Nanobody substitutions at a surface of chromate reductase

Our target was a bacterial enzyme, chromate reductase: MNAASDNNQDIKILAFAGSLRSGSYNKAILRAAKKLAPKSMNIHIFDLEGIPLYNADVEANGDPGRVMEFKEAIRRSDGLLIATPEYNHGVPAVTKNAIDWASRPAKNAPLNEKPVGILGASPGRTGSARGQSQLRQAFEFTNSYCMPQPEILVSLAHKKFDNDGALTDETTRKYLEKYLEALYDWINKFSDQ

The site combined helices, strands and loops with both ends of the chain. We began with this nanobody: QLQLQESGPGLVKPSETLSLTCTVSGGTVANGRKLWGWIRQPPGKGLEWIGHIKYVEDTKYNPSLENRVTISVDTSKNQFSLKLSSVTAADTAVYYCARLARRNLRVVHRGQGTLVTVSS

Computed backbone of the complex, before any changes:
Amino acid sequence: MNAASDNNQDIKILAFAGSLRSGSYNKAILRAAKKLAPKSMNIHIFDLEGIPLYNADVEANGDPGRVMEFKEAIRRSDGLLIATPEYNHGVPAVTKNAIDWASRPAKNAPLNEKPVGILGASPGRTGSARGQSQLRQAFEFTNSYCMPQPEILVSLAHKKFDNDGALTDETTRKYLEKYLEALYDWINKFSDQ
Amino acid sequence: QLQLQESGPGLVKPSETLSLTCTVSGGTVANGRKLWGWIRQPPGKGLEWIGHIKYVEDTKYNPSLENRVTISVDTSKNQFSLKLSSVTAADTAVYYCARLARRNLRVVHRGQGTLVTVSS
Repeated sequence: MNAASDNNQDIKILAFAGSLRSGSYNKAILRAAKKLAPKSMNIHIFDLEGIPLYNADVEANGDPGRVMEFKEAIRRSDGLLIATPEYNHGVPAVTKNAIDWASRPAKNAPLNEKPVGILGASPGRTGSARGQSQLRQAFEFTNSYCMPQPEILVSLAHKKFDNDGALTDETTRKYLEKYLEALYDWINKFSDQ
Repeated sequence: QLQLQESGPGLVKPSETLSLTCTVSGGTVANGRKLWGWIRQPPGKGLEWIGHIKYVEDTKYNPSLENRVTISVDTSKNQFSLKLSSVTAADTAVYYCARLARRNLRVVHRGQGTLVTVSS
């Protein structure tokens, strides 16, 4: 039976940054990831602008249009790539709010059984380490398959991107390439189950 | 445990449309990462892949059948379906719904199968 033996192994990644501001390093690292991704990995970057704060009363009247778009993009994807900053030693409200919406409805949620890769960039020395750690905790409940390693903690991000937001640091580029290979393997680990 | 159950008429007249539904339990068709497909085995012959769907719109069909085949998903009922139009006696077969491995289309789970006879 050979009708589809030439089917490529392309995977679709839905990516989003946990920031709304245009100059975010977490948006910049996602653009770098999209450029560095192998042909088999198709990264679509979704902007969280327009997603309201989660409210069960709002959900009861039907998902807002931007929320519907977000959930559908997640459902169509083979996995997620989330670039999160760290505010106040934790996951930002914008990031957590996206997860709260994407965890609904609890039955057959978009996040259920979804592979997830997390990374982060910061001008400081921690590369959003604590923000990433808090975000991982949410995926315990959502039954998402968050990749445990490798980690990407881009410290001193202001020295690693140019004024146009392009990644200029070769060491970071190589780590990001290896990370994307690991994410590809992680996603495929669950595709044949 | 994931289970798949075919349902639909076992007898179809020539030139009409064969229509089958697969009900999925122990899993969800709304995942977006899994391939839900149809295969068939004509009498005395091997398995033939008919087509598959990923989520609600990403379809791929056997080129020999693609002009006559539609596969669709109903996420609210956790079902996916097959329509094969303009049938002839050559379409008589045991039809199986299945979950297929993404990389090589290996059958991961399969229903028990249902015989569909085209009487001509």

Numbering is sequential along each chain, without an antibody scheme. The binder's CDR1 lay near target Asp78 and Glu113, CDR2 met the helix carrying target Glu72, Arg75 and Arg76, and CDR3 reached target Asp192. Every structure and outcome here was computed, and none was measured in a laboratory. Each design was built on and compared with the best so far, called the parent.

1. Arg33Asn, in CDR1, gave a predicted gain and was kept. The arginine had hydrogen-bonded to target Ser191 and the backbone of Asp78 and Ile187. Asparagine stayed against target Asp78 and bonded to the backbone of Glu113. It touched less of the target, so a compact, neutral side chain may simply have been easier to accommodate.

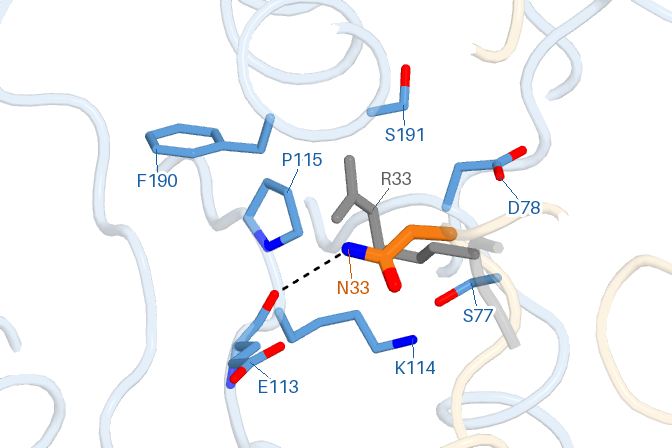
Arg33Asn near target Asp78, Glu113 and Pro115, with the old side chain gray, the new one orange and target residues blue. Each close-up shows one of several predicted models, with close polar atoms joined by dashes; some don't hold up in repeat predictions, and the text doesn't count them.

2. Lys54Arg, in CDR2, underperformed in silico and was dropped. Either side chain formed a salt bridge with target Asp78, but arginine also pressed against target Lys12. Repulsion between these positive charges was a plausible cause.

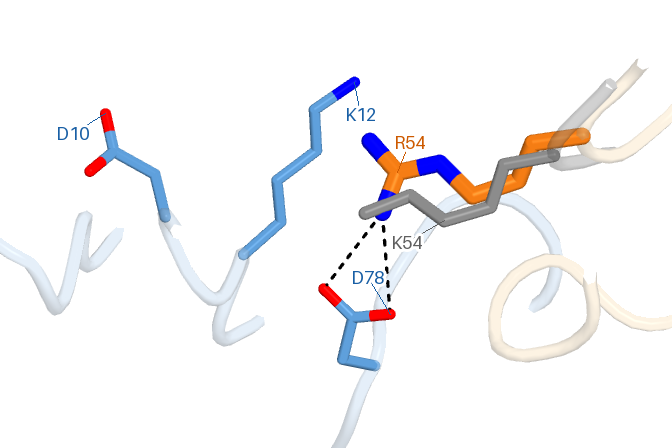
Lys54Arg beside target Asp10, Lys12 and Asp78.

3. Asn33His was predicted to be harmless, and the parent stayed. Histidine preserved the contact with target Asp78 and the bond to the Glu113 backbone, while also resting against Glu113 and Pro115. The ring apparently fitted without adding any benefit.

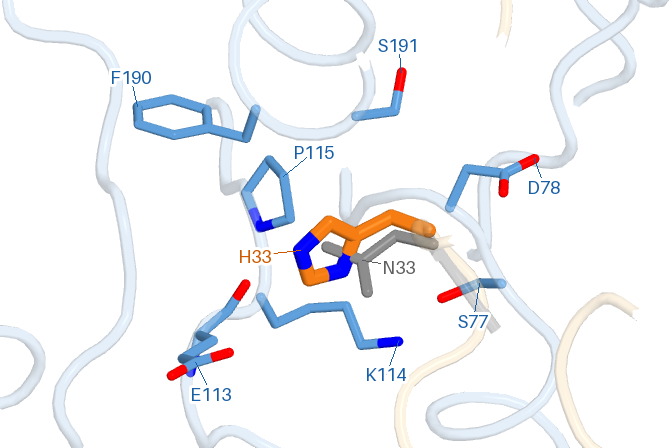
Asn33His among target Asp78, Glu113 and Pro115.

4. Arg99Phe + Arg103Thr, in CDR3, outperformed the parent in silico, and both were carried forward. Phenylalanine lay against target Ser191 and Gln193, replacing hydrogen bonds to their backbone. Binder position 103 left target Asn188 and bonded to Asp192, an acid well suited to threonine's hydroxyl. Meanwhile, binder Lys34 traded its salt bridge with target Glu113 for a bond to the Phe190 backbone. Neither substitution could be credited alone.

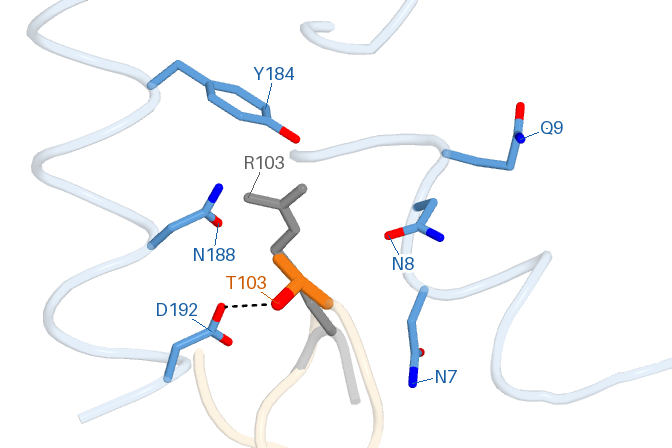
Arg103Thr with target Asn188 and Asp192.

5. Ala30Ser + Leu105Phe produced a large predicted loss and was discarded. Binder position 30 only grazed the target, before and after, while position 105 shifted from target Ala3 to Asn7 and Asn8. CDR1 lost hydrogen bonds to target Asn108 and the Arg75 backbone. The bulky ring may have displaced the binder, although the serine could also have contributed.

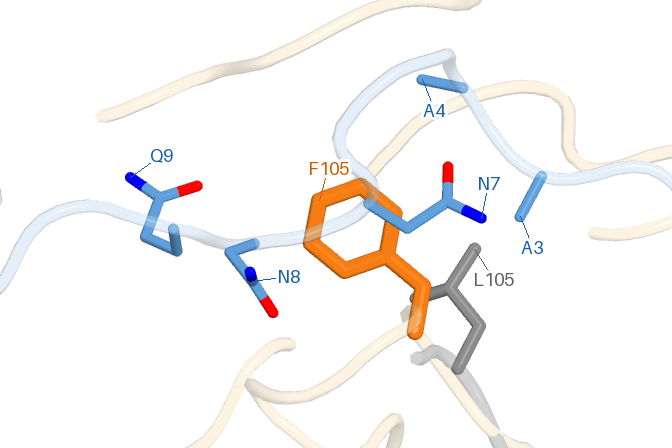
Leu105Phe near target Ala3, Asn7 and Asn8.

6. Val56Gly + Glu57Arg + Phe99Arg was predicted to be helpful, and this design became the parent. Binder Glu57 had paired with target Arg76. Its replacement bonded to that residue's backbone and formed a salt bridge with target Asp78, despite approaching the positive Lys12. Glycine brushed target Arg76, where valine had made no lasting contact, and binder Arg99 recovered its earlier hydrogen bonds. The new salt bridge may have mattered, but its effect was not isolated.

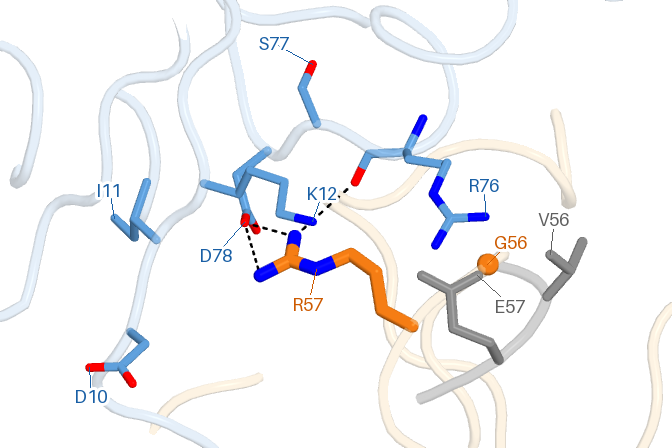
Glu57Arg and Val56Gly near target Lys12, Arg76 and Asp78, with the old binder laid onto the new pose.

7. Gly56Asp brought a predicted loss, so glycine stayed. Aspartate gained a salt bridge with target Lys12 and leaned on Arg76, but CDR1 lost hydrogen bonds to target Asn108 and Phe190. An attractive local charge pair may have come at the expense of the wider fit.

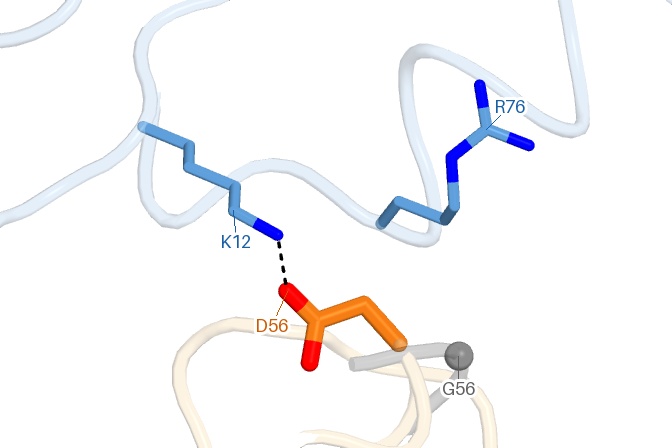
Gly56Asp beside target Lys12 and Arg76.

8. Gly32Tyr + Tyr55Gln + Lys60His underperformed severely in silico and was set aside. In the parent, Gly32 had bonded backbone to backbone with target Arg75, and binder Tyr55 had lain across target Glu72, Arg75 and Arg76. Binder Lys60 had been peripheral. The new design could not be placed reliably, so crowding at position 32 or loss of the ring at 55 remained only possible explanations.

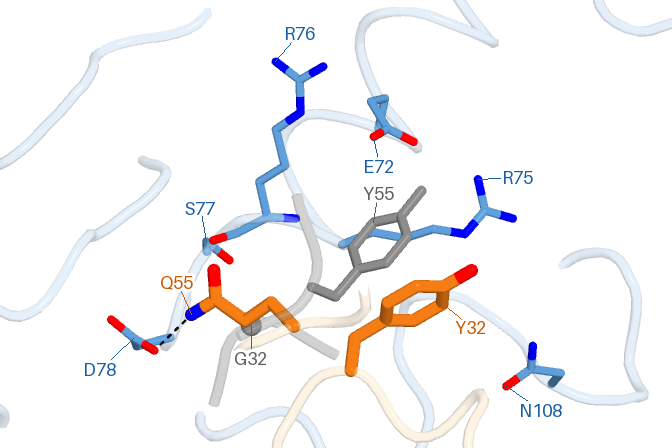
Tyr55Gln and Gly32Tyr with target Glu72, Arg75 and Arg76.

9. Thr28Ser left the prediction essentially unchanged and was not adopted. Serine still touched target Asn108 but gave up threonine's hydrogen bonds to Asn108, Asn112 and Glu113. Binder Lys34 switched back from target Phe190 to its salt bridge with Glu113, perhaps compensating.

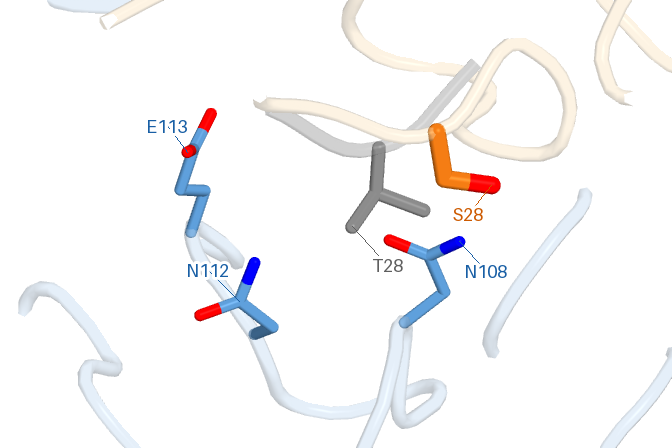
Thr28Ser near target Asn108, Asn112 and Glu113.

10. Gly27Phe + Arg106Gly was predicted to be very harmful, and the parent stood. Phenylalanine settled against target Glu113, which glycine had only skimmed, while removing binder Arg106 erased a hydrogen bond to the backbone of target Asp192. That lost bond, or altered flexibility in either loop, could have been responsible.

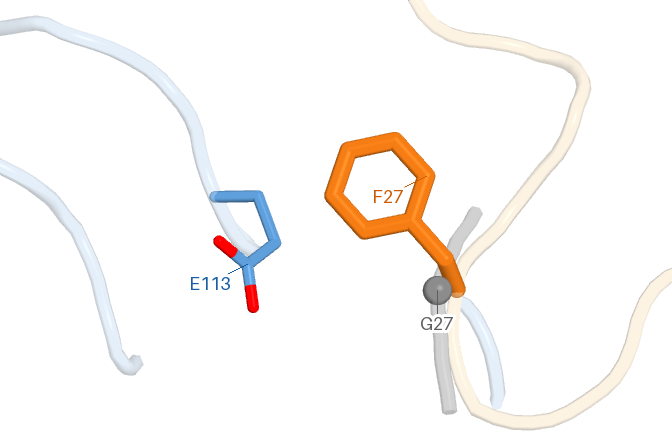
Gly27Phe beside target Glu113.

11. Thr28Ser + Thr103Arg + Leu105Gly gave a predicted loss and was dropped. Serine again shed threonine's hydrogen bonds. Arginine kept a bond from its backbone to target Asp192 but lacked the one from the hydroxyl, and glycine largely surrendered leucine's contact with target Ala4. Since Thr28Ser alone had been neutral, suspicion fell on the CDR3 substitutions or the combination.

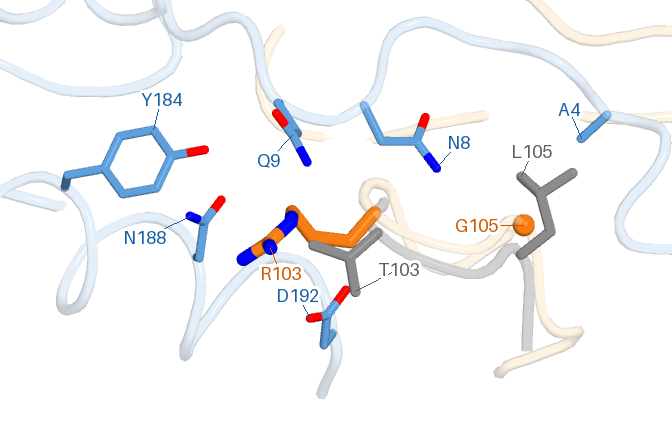
Thr103Arg and Leu105Gly with target Ala4, Asn188 and Asp192.

12. Asp58Gln was neutral in silico, leaving the parent in place. The aspartate had paired with target Lys12 in the starting design, but by now it scarcely reached even Asn7. Glutamine made no persistent contact, suggesting that the charge here was dispensable.

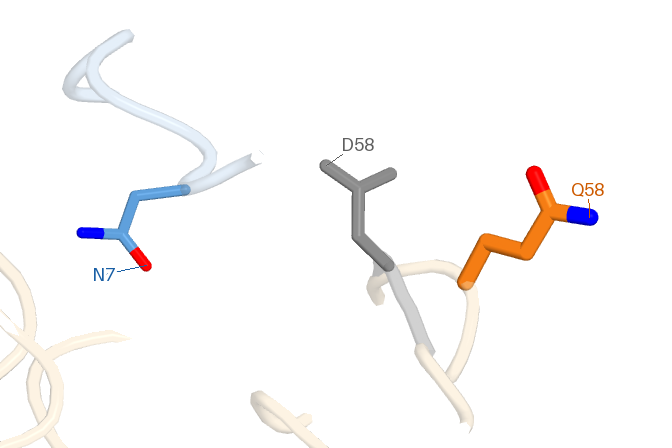
Asp58Gln near target Asn7.

13. Asp58Leu + Ala101His underperformed in silico and was not kept. Binder position 58 remained at the margin. Histidine sat against target Asp192 as alanine had, but binder Arg102 and Thr103 lost their hydrogen bonds to that residue. The larger side chain probably disturbed its neighbors, though it was not tested alone.

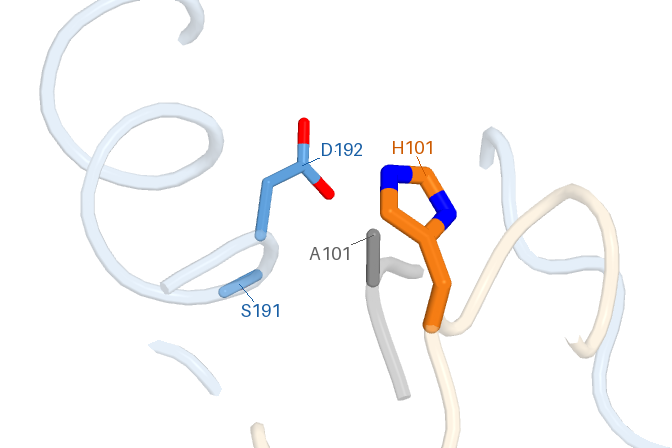
Ala101His beside target Ser191 and Asp192.

14. Lys34Tyr + Thr103Arg made no appreciable predicted difference, so the parent was retained. Tyrosine rested on target Asp192, replacing lysine's bond to the Phe190 backbone, while binder position 103 left target Asp192 for Ser5. Binder Lys54 also switched from target Asp78 to Asp6. The rearranged contacts seemed to offset those lost, so threonine was not indispensable.

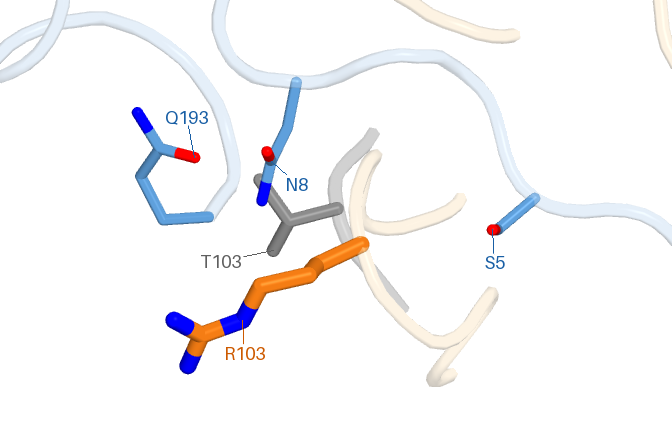
Thr103Arg near target Ser5, Asn8 and Gln193, with the old binder laid onto the new pose.

15. Asn33Arg + Lys60Arg led to a large predicted loss and was discarded. Binder Arg33 made much the same contacts as asparagine, touching target Phe190 instead of Ser191, and binder position 60 stayed peripheral. Elsewhere, binder Lys54 lost its salt bridge with target Asp78, and bonds to the backbone of target Phe190 and Ser191 disappeared. Together with the first design, this suggested that arginine fitted poorly at 33, without clearing Lys60Arg.

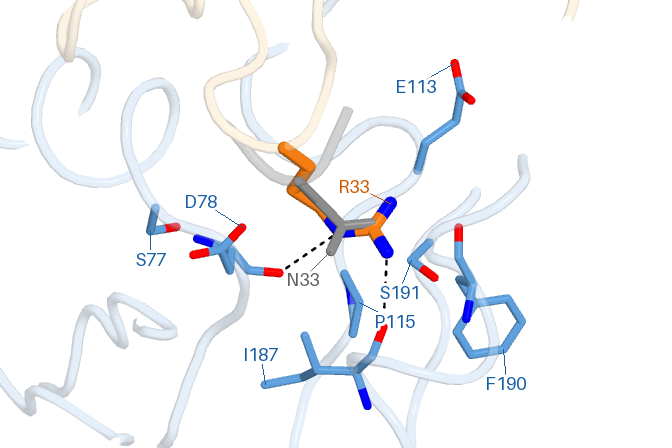
Asn33Arg among target Asp78, Pro115, Ile187 and Phe190.

16. Lys54Arg, on the current parent, yielded a predicted gain and was kept. Arginine preserved the salt bridge with target Asp78 and added a hydrogen bond to the Asp10 backbone, while binder Arg102 gained one to target Ser191. Unlike in the second design, it avoided target Lys12. The intervening substitutions, perhaps the nearby Glu57Arg, may have redirected it.

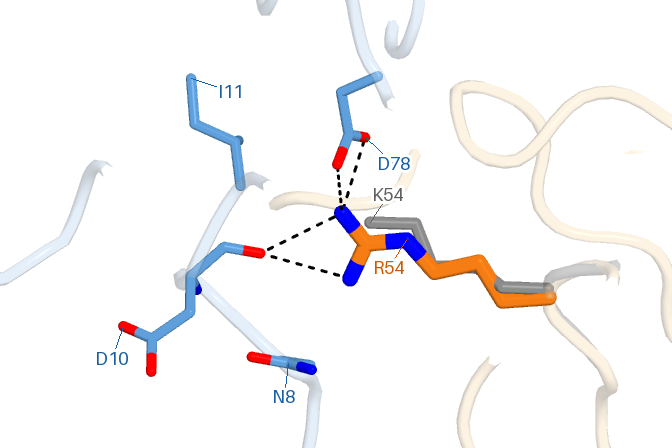
Lys54Arg beside target Asp10 and Asp78.

That last design was the best overall and far outperformed the start in silico. It carried Arg33Asn + Lys54Arg + Val56Gly + Glu57Arg + Arg103Thr: QLQLQESGPGLVKPSETLSLTCTVSGGTVANGNKLWGWIRQPPGKGLEWIGHIRYGRDTKYNPSLENRVTISVDTSKNQFSLKLSSVTAADTAVYYCARLARTNLRVVHRGQGTLVTVSS

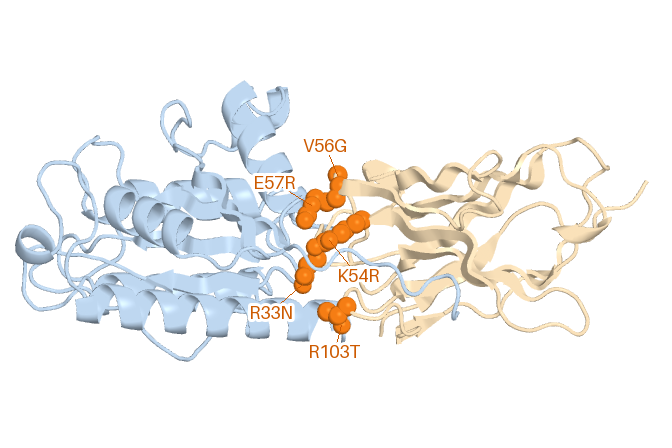
The whole final complex, with the target pale blue, the binder pale orange and side chains that differ from the start as orange spheres.

So what did this target want? The predictions favored positive side chains around target Asp78, supplied by binder Arg54, Arg57 and Arg102, with a smaller asparagine or histidine at binder position 33. Along target Ser191 to Gln193, they favored a small residue at binder 101 and hydrogen-bond donors such as Arg99, Thr103 and Arg106. Binder Gly32 and the aromatic Tyr55 met the helix around target Arg75. Several of these preferences rested only on combined substitutions.

The predictions tolerated serine at binder 28 and glutamine at 58. They argued against arginine at 33 and aspartate at 56 and, less certainly, against added bulk at 27, 32, 101 or 105 and glycine at 105 or 106. Arginine at 54 was favored only in the setting where it stayed clear of target Lys12.